Editing a minibinder against an MmcQ/YjbR family protein

The target was an MmcQ/YjbR family DNA-binding protein from Actinomycetota: MHGKALQATAQKRAEELPATTLYSFEPGWEAARVVDKWFMLVTEVPGRPVVILKSRPDDAQALCEAYTDITPGYHMNKRHWITLSPGDSIDKRLVEELVTESYRLVVANLPKSRRPVDPARFGTG

The starting design was a minibinder of 69 residues: SELEKKLAKMSIDQLRKPADFFDLLTQMNSTGPKSDTSKDALKARAKAKIYKAKYDLAKKYLDARIAAQ

Predicted structure:
């Protein structure tokens, strides 16, 4: 999946998620926030566009082992954040699923009265 | 500090971005359970403390500018 397609896919999915706002800090540095908590960073690491998302530690480990284009988070807590890079090991469906999962994990850490959705039910089909 | 000199020159609109950016970096370096004493968790906590201090400084200037309007 090419770099522009990777970031655009992630951004489009994030825009569809309830109570999500996208923020631009500068060209090539955008992030998504649900209520007051961040769940996605869209940025460039040296020479390549990436998407950084929250993941459960066990899932993060398994994803990094299974997918060449998924690595631990850059400049952040490597046990809870993953970096999606352009490449052939990831596709649109996986990117959309991982964005939704990051959102769900962050919503689950909000106080119940502030959750825009039930994180146990949202996105689980 | 160099960060404080930069923030002191910024308008309200200019201050919102670094405040949000430092908040993002604080959150993304927050650890899971406090019982996690792994090397990566300790590094993340140290980074989160640094970014939290930068956030507090940016917020201080932002709040002061808003109050002066």
């Amino acid at each position: 999946m090419h770099g522009k397609a990777l970031q655009a896919t992630a951004q489009k999915r994030a825009e569809e998620l309830p109570a999500t706002t996208l923020y631009s800090f500068e060209p090539g540095w955008e992030a998504a926030r649900v209520v007051d908590k961040w769940f996605m960073l869209v940025t460039e690491v040296p020479g390549r566009p990436v998407v950084i998302l929250k993941s459960r530690p066990d899932d993060a480990q398994a994803l990094c082992e299974a997918y060449t284009d998924i690595t631990p988070g850059y400049h952040m807590n490597k046990r809870h954040w993953i970096t999606l890079s352009p490449g052939d090991s990831i596709d649109k469906r996986l990117v959309e699923e991982l964005v939704t999962e990051s959102y769900r994990l962050v919503v689950a850490n909000l106080p119940k009265s502030r959750r825009p959705v039930d994180p146990a039910r949202f996105g689980t089909g | 500090s160099e960060l404080e000199k930069k923030l002191a020159k910024m308008s309200i609109d200019q201050l919102r971005k670094p405040a949000d950016f430092f908040d993002l970096l604080t959150q993304m370096n927050s650890t899971g359970p406090k019982s996690d004493t792994s090397k990566d968790a300790l590094k993340a906590r140290a980074k989160a403390k640094i970014y939290k201090a930068k956030y507090d400084l940016a917020k201080k200037y932002l709040d002061a500018r808003i109050a002066a309007q």

The site ran from an aromatic patch on the target's strands to a neighboring loop. The binder's second helix lay across the patch, with its Lys17 against target Phe25, its Phe21 against target Phe25 and Trp29, and its Leu24 among target Phe25, Trp38 and Leu41. Binder Asp20 made a salt bridge with target Arg33, while binder Asp23 and Gln27 hydrogen-bonded to target Trp38. Farther along, binder Met28 and Asn29 met the target loop at His75, Met76 and Asn77, and Asp36, in the binder's own loop, paired with target Arg79.

All structures and outcomes here were computed, and none reflects a measured affinity.

1. The first design, L24I+D36P, was predicted to be strongly deleterious relative to the start. It could not be placed reliably on the target, so its contacts were unknown. Proline removed the charge that had paired binder Asp36 with target Arg79, and isoleucine reshaped the side chain facing the aromatic patch. Either could have contributed, and the starting design remained the current lead.

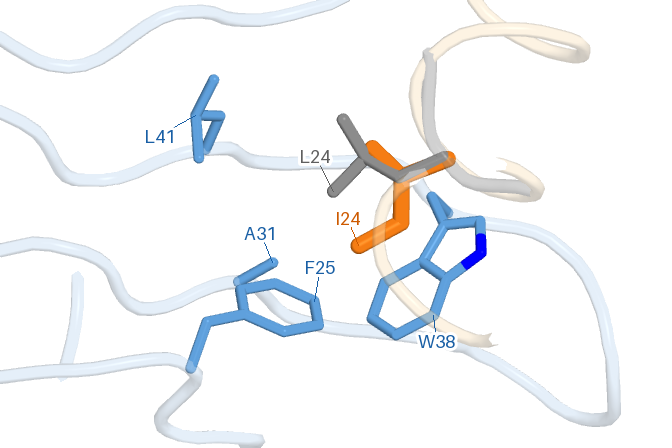
L24I is laid onto the earlier pose, with the old side chain gray, the new one orange, and target Phe25, Ala31, Trp38 and Leu41 blue. Throughout, dashed lines are the polar contacts of just the one model drawn; the discussion ignores those that don't recur across predictions.

2. P18A outperformed the start in silico. Neither residue at this position in the binder's second helix kept up contact with the target, although binder Gln27 gained a hydrogen bond to the backbone of target Asp36. Proline lacks the amide hydrogen used in helical bonding, so alanine may have steadied the binding helix. This design became the current lead.

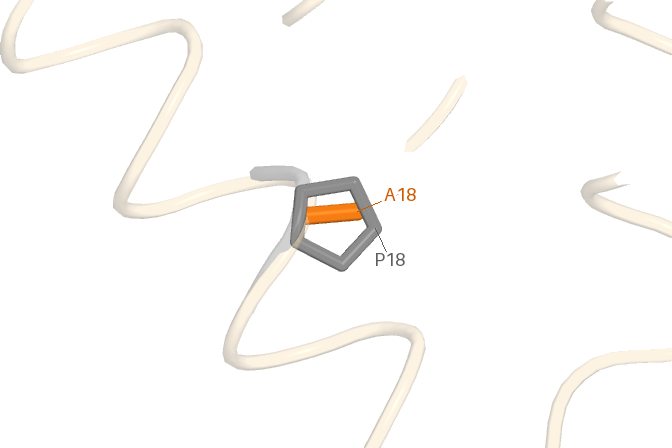
P18A is shown with no target residue near enough to draw.

3. D20P+L24I was predicted to destabilize the complex greatly compared with the current lead. No dependable binding arrangement emerged. Binder Asp20 had paired with target Arg33 and rested against target Phe25 and Trp38. Proline removed that charge and probably distorted the helix, though its effect could not be separated from that of binder Ile24. Both edits were dropped.

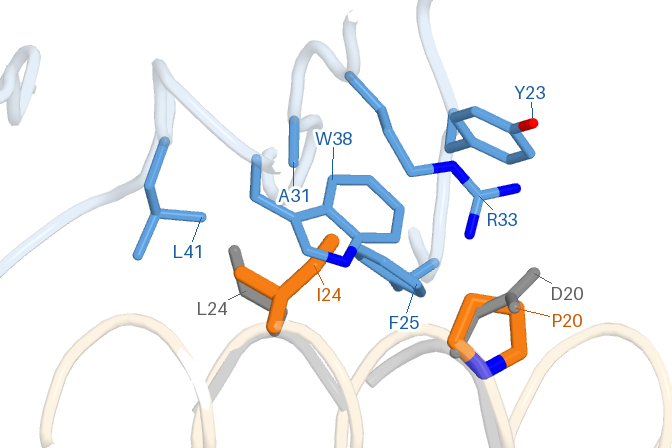
D20P+L24I is overlaid on the earlier pose beside target Phe25, Arg33, Trp38 and Leu41.

4. L24M+P33D was predicted to be neutral. Binder Met24 reached target Phe25, Trp38 and Leu41 just as leucine had, suggesting that a flexible hydrophobic chain could fill the same space. In the binder's loop, position 33 lost a glancing contact with target His80, and Thr31 also stopped resting against that histidine. The current lead stayed unchanged.

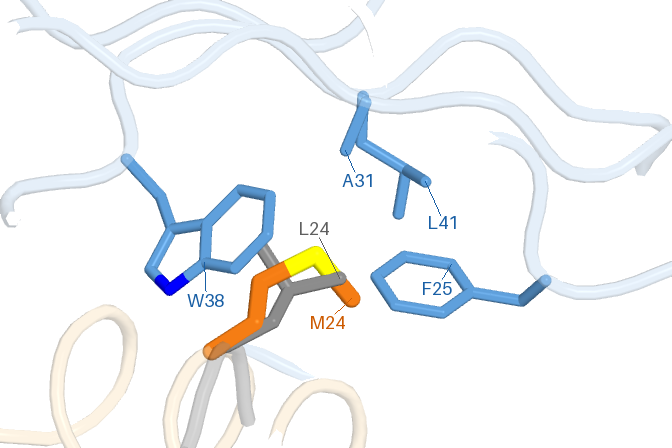
L24M appears among target Phe25, Ala31, Trp38 and Leu41.

5. With Q27R+D36K, the design underperformed by a wide margin in silico. Its placement was too uncertain to interpret. Binder Gln27 had hydrogen-bonded to the target backbone beside Lys37, and binder Asp36 had paired with target Arg79. Each edit therefore put a positive charge where a positive target residue had been close by, making repulsion a plausible cause. Neither was kept.

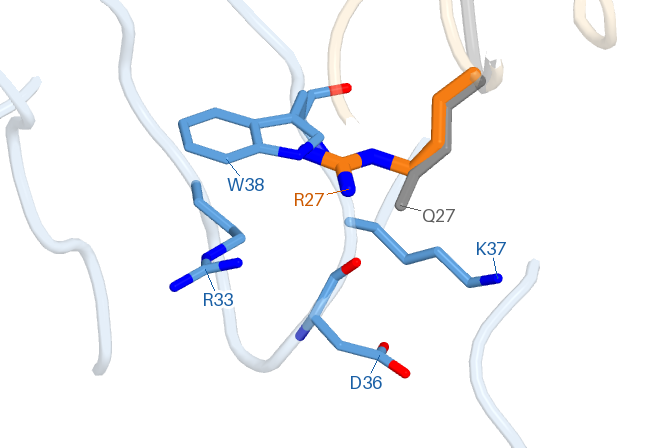
Q27R is superimposed on the earlier pose near target Arg33, Asp36, Lys37 and Trp38.

6. L24K+T31N was predicted to be highly deleterious and was discarded. The binder settled into a different pose, where its Lys24 retained target Trp38 but lost Phe25 and Leu41. Binder Thr31 had engaged target Lys54, Asn77, His80 and Trp81, whereas asparagine only grazed target His75. The cost of burying a charge in the hydrophobic patch may have helped drive the rearrangement.

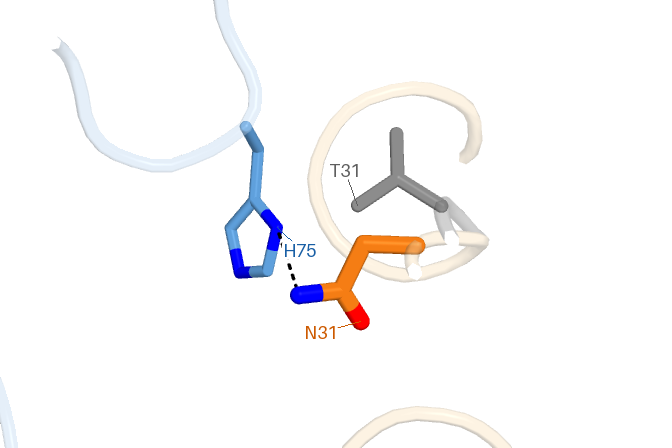
T31N is shown near target His75, with the old binder laid onto the new pose.

7. For F21L+K47R, the predicted effect was neutral. Binder Leu21 still met target Phe25 and Trp29, so an aromatic ring seemed dispensable there. In the binder's third helix, Arg47 hydrogen-bonded to the backbone of target Met76, where lysine had merely brushed target His75. Meanwhile, binder Gln27 lost its bond to target Asp36. Gains and losses may have canceled, and the edits were not carried forward.

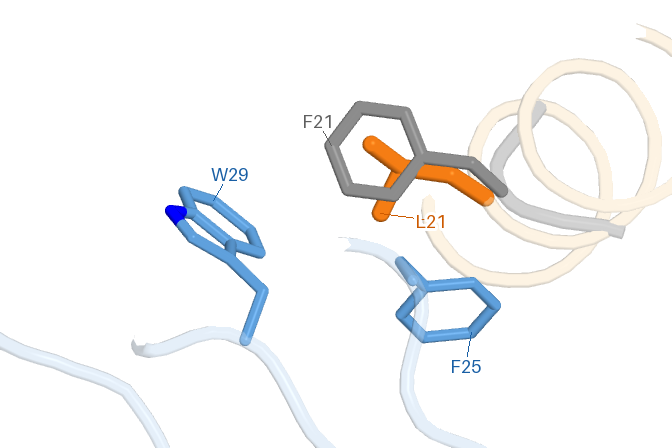
F21L is drawn with target Phe25 and Trp29.

8. T31D+K49R was predicted to stabilize the complex. In the binder's loop, Asp31 formed a salt bridge with target Lys54, which threonine had simply rested against, and preserved the hydrogen bonds to target Asn77 and Trp81. Binder position 49, in the third helix, made no lasting target contact before or after, and binder Gln27 lost its bond to target Asp36. The new charge pair offered a likely explanation, although neither edit was tested alone. Both joined P18A in the current lead.

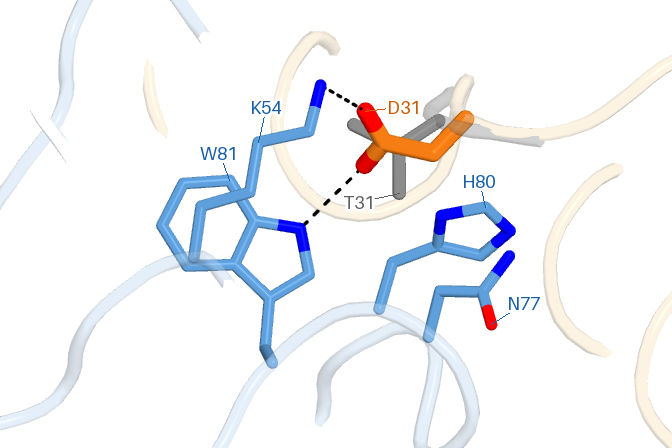
T31D appears with target Lys54, Asn77, His80 and Trp81.

9. L24V+M28W greatly underperformed the current lead in silico. Binder Trp28 kept methionine's contacts and added target Trp38, Phe39, Met40, Leu41 and Ile52. However, the shorter binder Val24 no longer reached target Leu41, and binder Asp20 lost its salt bridge to target Arg33. The bulky ring may have shifted the helix, or valine may have supported it poorly. Despite the broader contact, the pair was set aside.

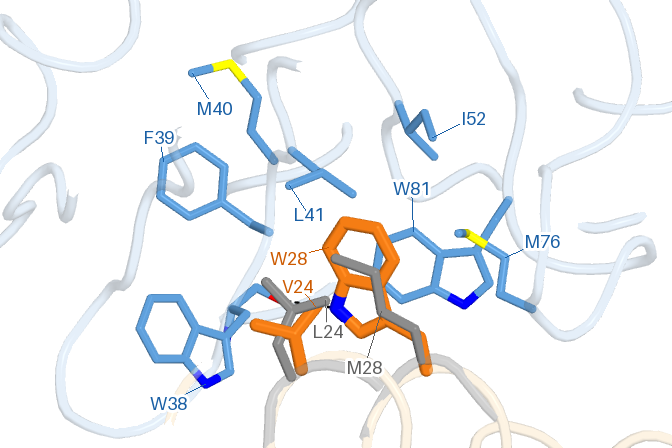
L24V+M28W is shown with target residues including Trp38, Met40, Leu41, Met76 and Trp81.

10. Q27E+M28V was predicted to be deleterious and was not retained. Binder Glu27 preserved glutamine's contacts with target Lys37 and Trp38. Binder Val28 still lay against target Met76 and Trp81, but its backbone no longer hydrogen-bonded to that tryptophan. Elsewhere, binder Lys17 left target Phe25 as binder Leu24 gained target Ala31. Valine branches close to the backbone and may have altered how the helix sat, though glutamate could also have contributed.

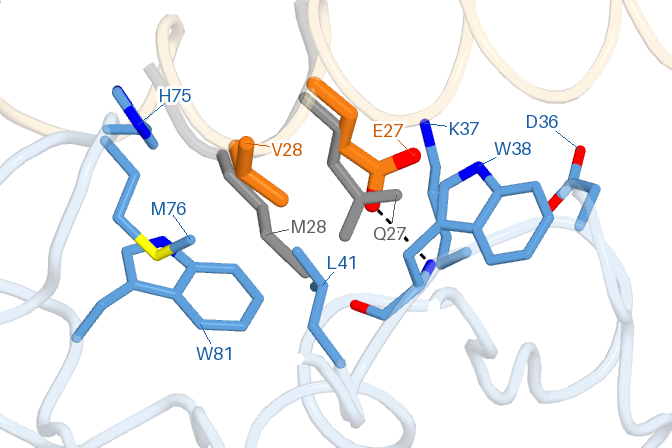
Q27E+M28V is drawn near target Lys37, Trp38, Met76 and Trp81.

11. D20M+Q27L was predicted to destabilize the complex severely. Binder Met20 reached target Tyr23 but gave up the salt bridge to target Arg33. Binder Leu27 lost target Lys37 and the hydrogen bond to the target's Trp38 backbone. Binder Leu24 also lost target Phe25 and Leu41, and binder Met28 its backbone bond to target Asn77. The original polar side chains may have held the helix in register, and the current lead kept them.

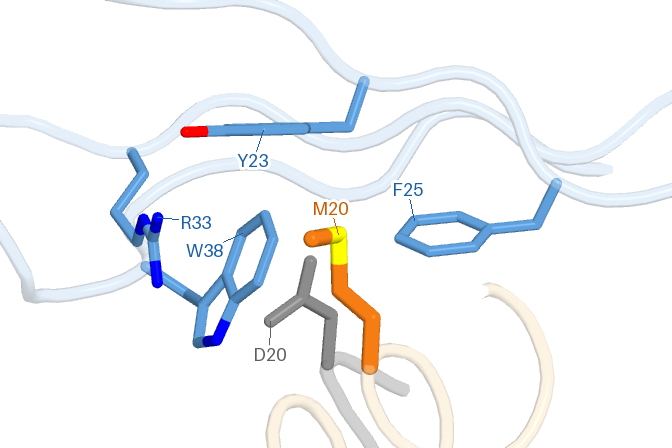
D20M appears beside target Tyr23, Phe25, Arg33 and Trp38.

12. The design carrying L25A+N29D underperformed sharply in silico and was dropped. Binder Asn29 had hydrogen-bonded to the backbone of target His75 and leaned on target Met76, but aspartate only skimmed that loop. Asparagine can donate a hydrogen bond to a backbone carbonyl and charged aspartate cannot, which could explain the loss. Binder position 25 had no persistent target contact either way, though an indirect effect remained possible.

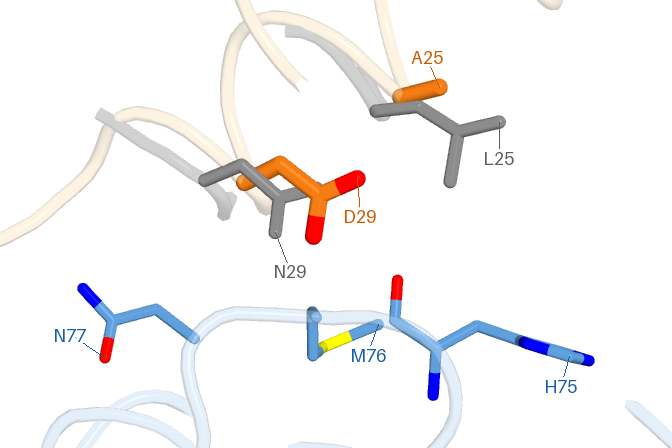
L25A+N29D is shown with target His75, Met76 and Asn77.

13. L25Y+D36L was predicted to be strongly deleterious. Binder Tyr25 gained contact with target Trp29, but binder Leu36 lost the salt bridge to target Arg79, and binder Lys17 came away from target Phe25. The added aromatic contact may have been too little to offset the missing charge pair, or may itself have disturbed the fit. The current lead stood.

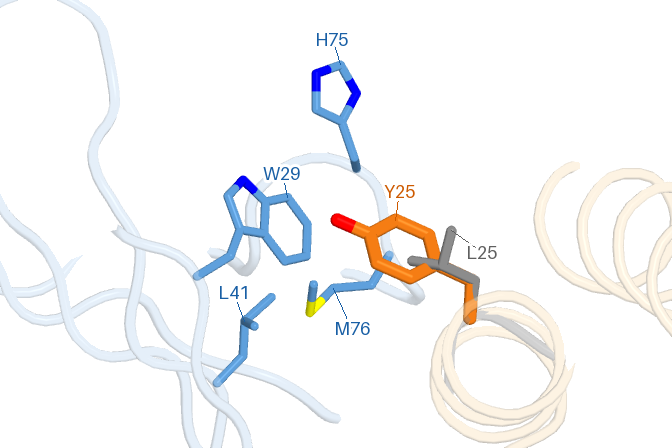
L25Y is drawn among target Trp29, Leu41, His75 and Met76.

14. D36Y alone was predicted to destabilize the complex and was not kept. Tyrosine lay against target Arg79 but could not form aspartate's salt bridge. Contacts shifted elsewhere too: binder Leu24 traded target Leu41 for Ala31, binder Met28 picked up that leucine, and binder Lys17 and Asp31 lost target Phe25 and His80, respectively. This isolated edit gave the clearest evidence that a negative charge suited binder position 36.

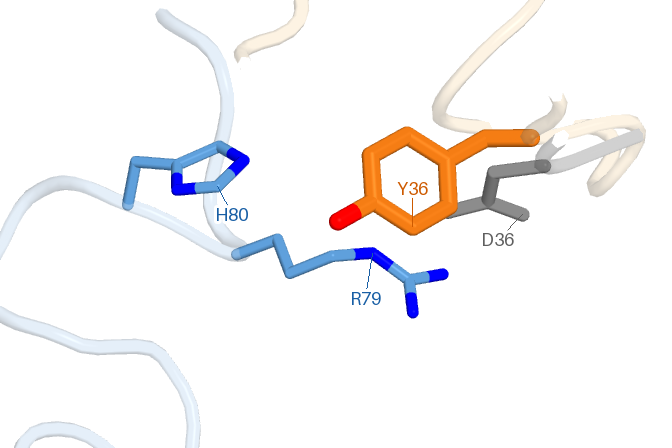
D36Y appears next to target Arg79 and His80.

15. In silico, L24I+L25K underperformed the current lead. Binder Ile24 held target Phe25 and Trp38 but missed Leu41, as valine had, suggesting that branching near the backbone fitted this spot poorly. Binder Lys25 made only faint contact with target His75, while binder Asn29 lost its hydrogen bond to that residue and binder Phe21 lost target Phe25. The blame could not be divided, and neither edit went forward.

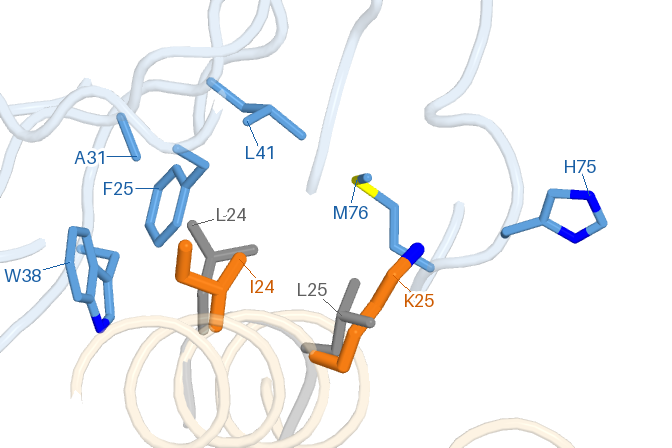
L24I+L25K is shown near target Phe25, Trp38, Leu41 and His75.

16. K6M+L24M was predicted to be deleterious. Position 6, in the binder's first helix, did not engage the target with either residue, and binder Met24 again reproduced leucine's contacts. The visible loss was between binder Lys17 and target Phe25. Since L24M had earlier been part of a neutral design, the contacts did not settle the cause. The current lead was unchanged.

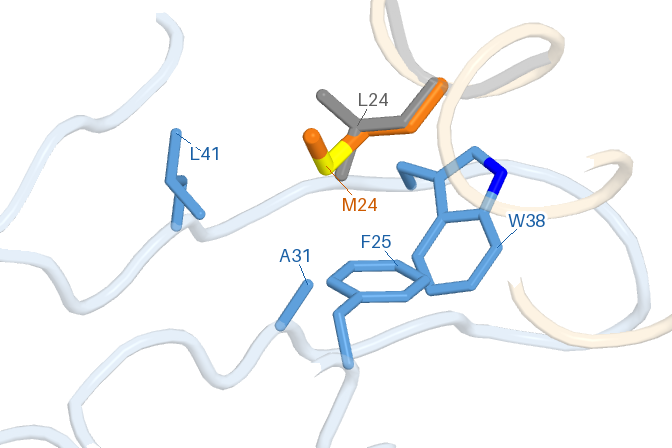
L24M is drawn against target Phe25, Ala31, Trp38 and Leu41.

17. Q14R+K43E was predicted to be beneficial. Neither position 14, in the binder's second helix, nor position 43, in its third, made sustained contact with the target before or after, so contacts did not explain the gain. Longer-range electrostatics or a steadier binder fold were possibilities only. Both edits were carried into the current lead.

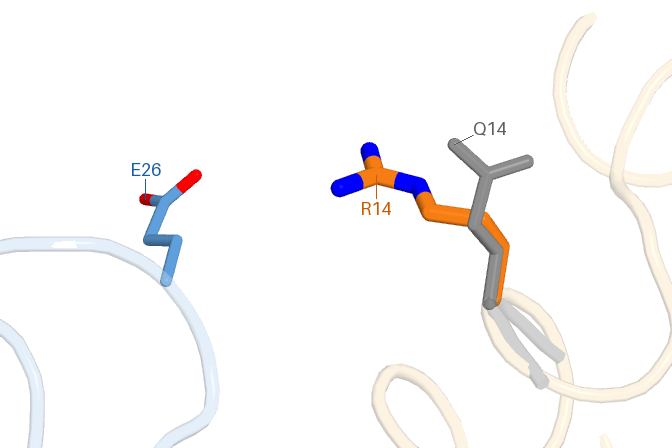
Q14R is shown with target Glu26.

18. R14K+Q27Y was predicted to destabilize the complex greatly and was discarded. Binder position 14 kept its positive charge and still made no regular target contact. Binder Tyr27 stayed against target Lys37 and Trp38 and added Trp81, but lost the hydrogen bond to the target's Trp38 backbone. As with leucine at this position, nonpolar contact seemed a poor substitute for that bond.

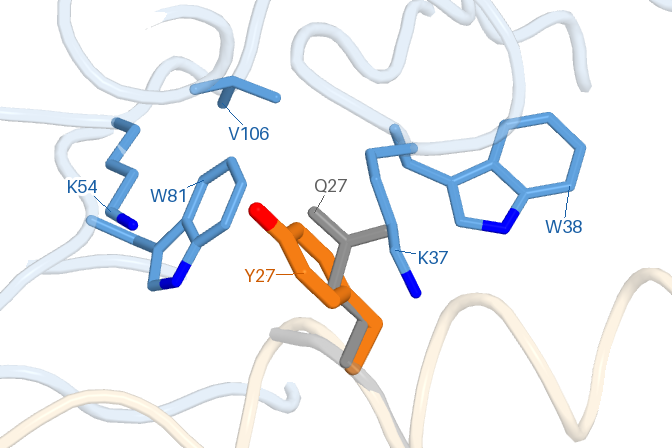
Q27Y appears among target Lys37, Trp38, Lys54, Trp81 and Val106.

19. K17I+K47Y underperformed the current lead by a large margin in silico. Binder Ile17 still met target Phe25, while binder Tyr47 gave up only a marginal contact with target His75. Elsewhere, binder Asn29 lost a hydrogen bond to the backbone of target Asn77. These modest changes did not fully account for so large a drop, and neither edit was kept.

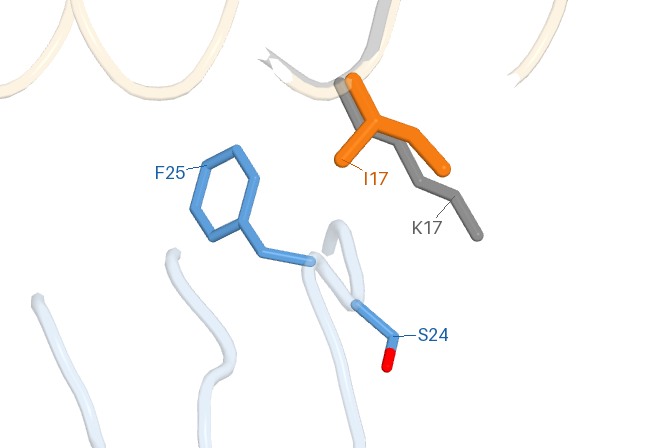
K17I is drawn beside target Ser24 and Phe25.

The best design overall was design 17, which carried Q14R+P18A+T31D+K43E+K49R. It far outperformed the start in silico, and its interface was predicted with confidence.

Its sequence was: SELEKKLAKMSIDRLRKAADFFDLLTQMNSDGPKSDTSKDALEARAKARIYKAKYDLAKKYLDARIAAQ

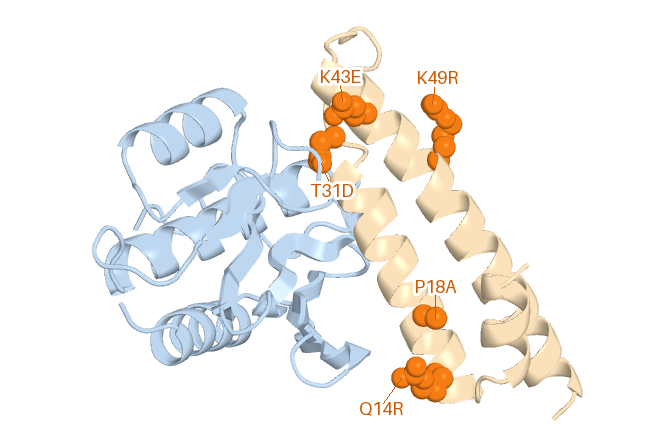
The whole final complex shows the target in pale blue, the binder in pale orange, and side chains that differ from the start as orange spheres.

So what did this target want from a binder? On the target's strands, the predictions favored a helix presenting hydrophobic side chains of the appropriate shape. Binder Leu24 spanned target Phe25, Trp38 and Leu41. Methionine matched those contacts without a predicted gain, while every design with isoleucine, valine or lysine there underperformed. Binder position 21 appeared to accept phenylalanine or leucine, and Met28, against target Met76 and Trp81, fared better than designs with valine or tryptophan. All these comparisons involved paired edits, so the individual preferences remained inferences.

Around that core, the predictions favored acidic binder residues facing basic target residues: Asp20 with Arg33, Asp31 with Lys54, and Asp36 with Arg79, the last supported by an isolated edit. They also favored keeping the amides of binder Gln27 and Asn29, which hydrogen-bonded to the target backbone at Trp38 and at His75 and Asn77, respectively. Away from direct contact, alanine was preferred to proline at binder position 18, and binder Arg14 and Glu43 were favored as a pair.

The changes to avoid, by the same predictions, were proline in the binding helix, charge in the hydrophobic patch, positive residues opposite the target's own, and extra nonpolar contact bought at the price of a salt bridge or a hydrogen bond to the target's backbone.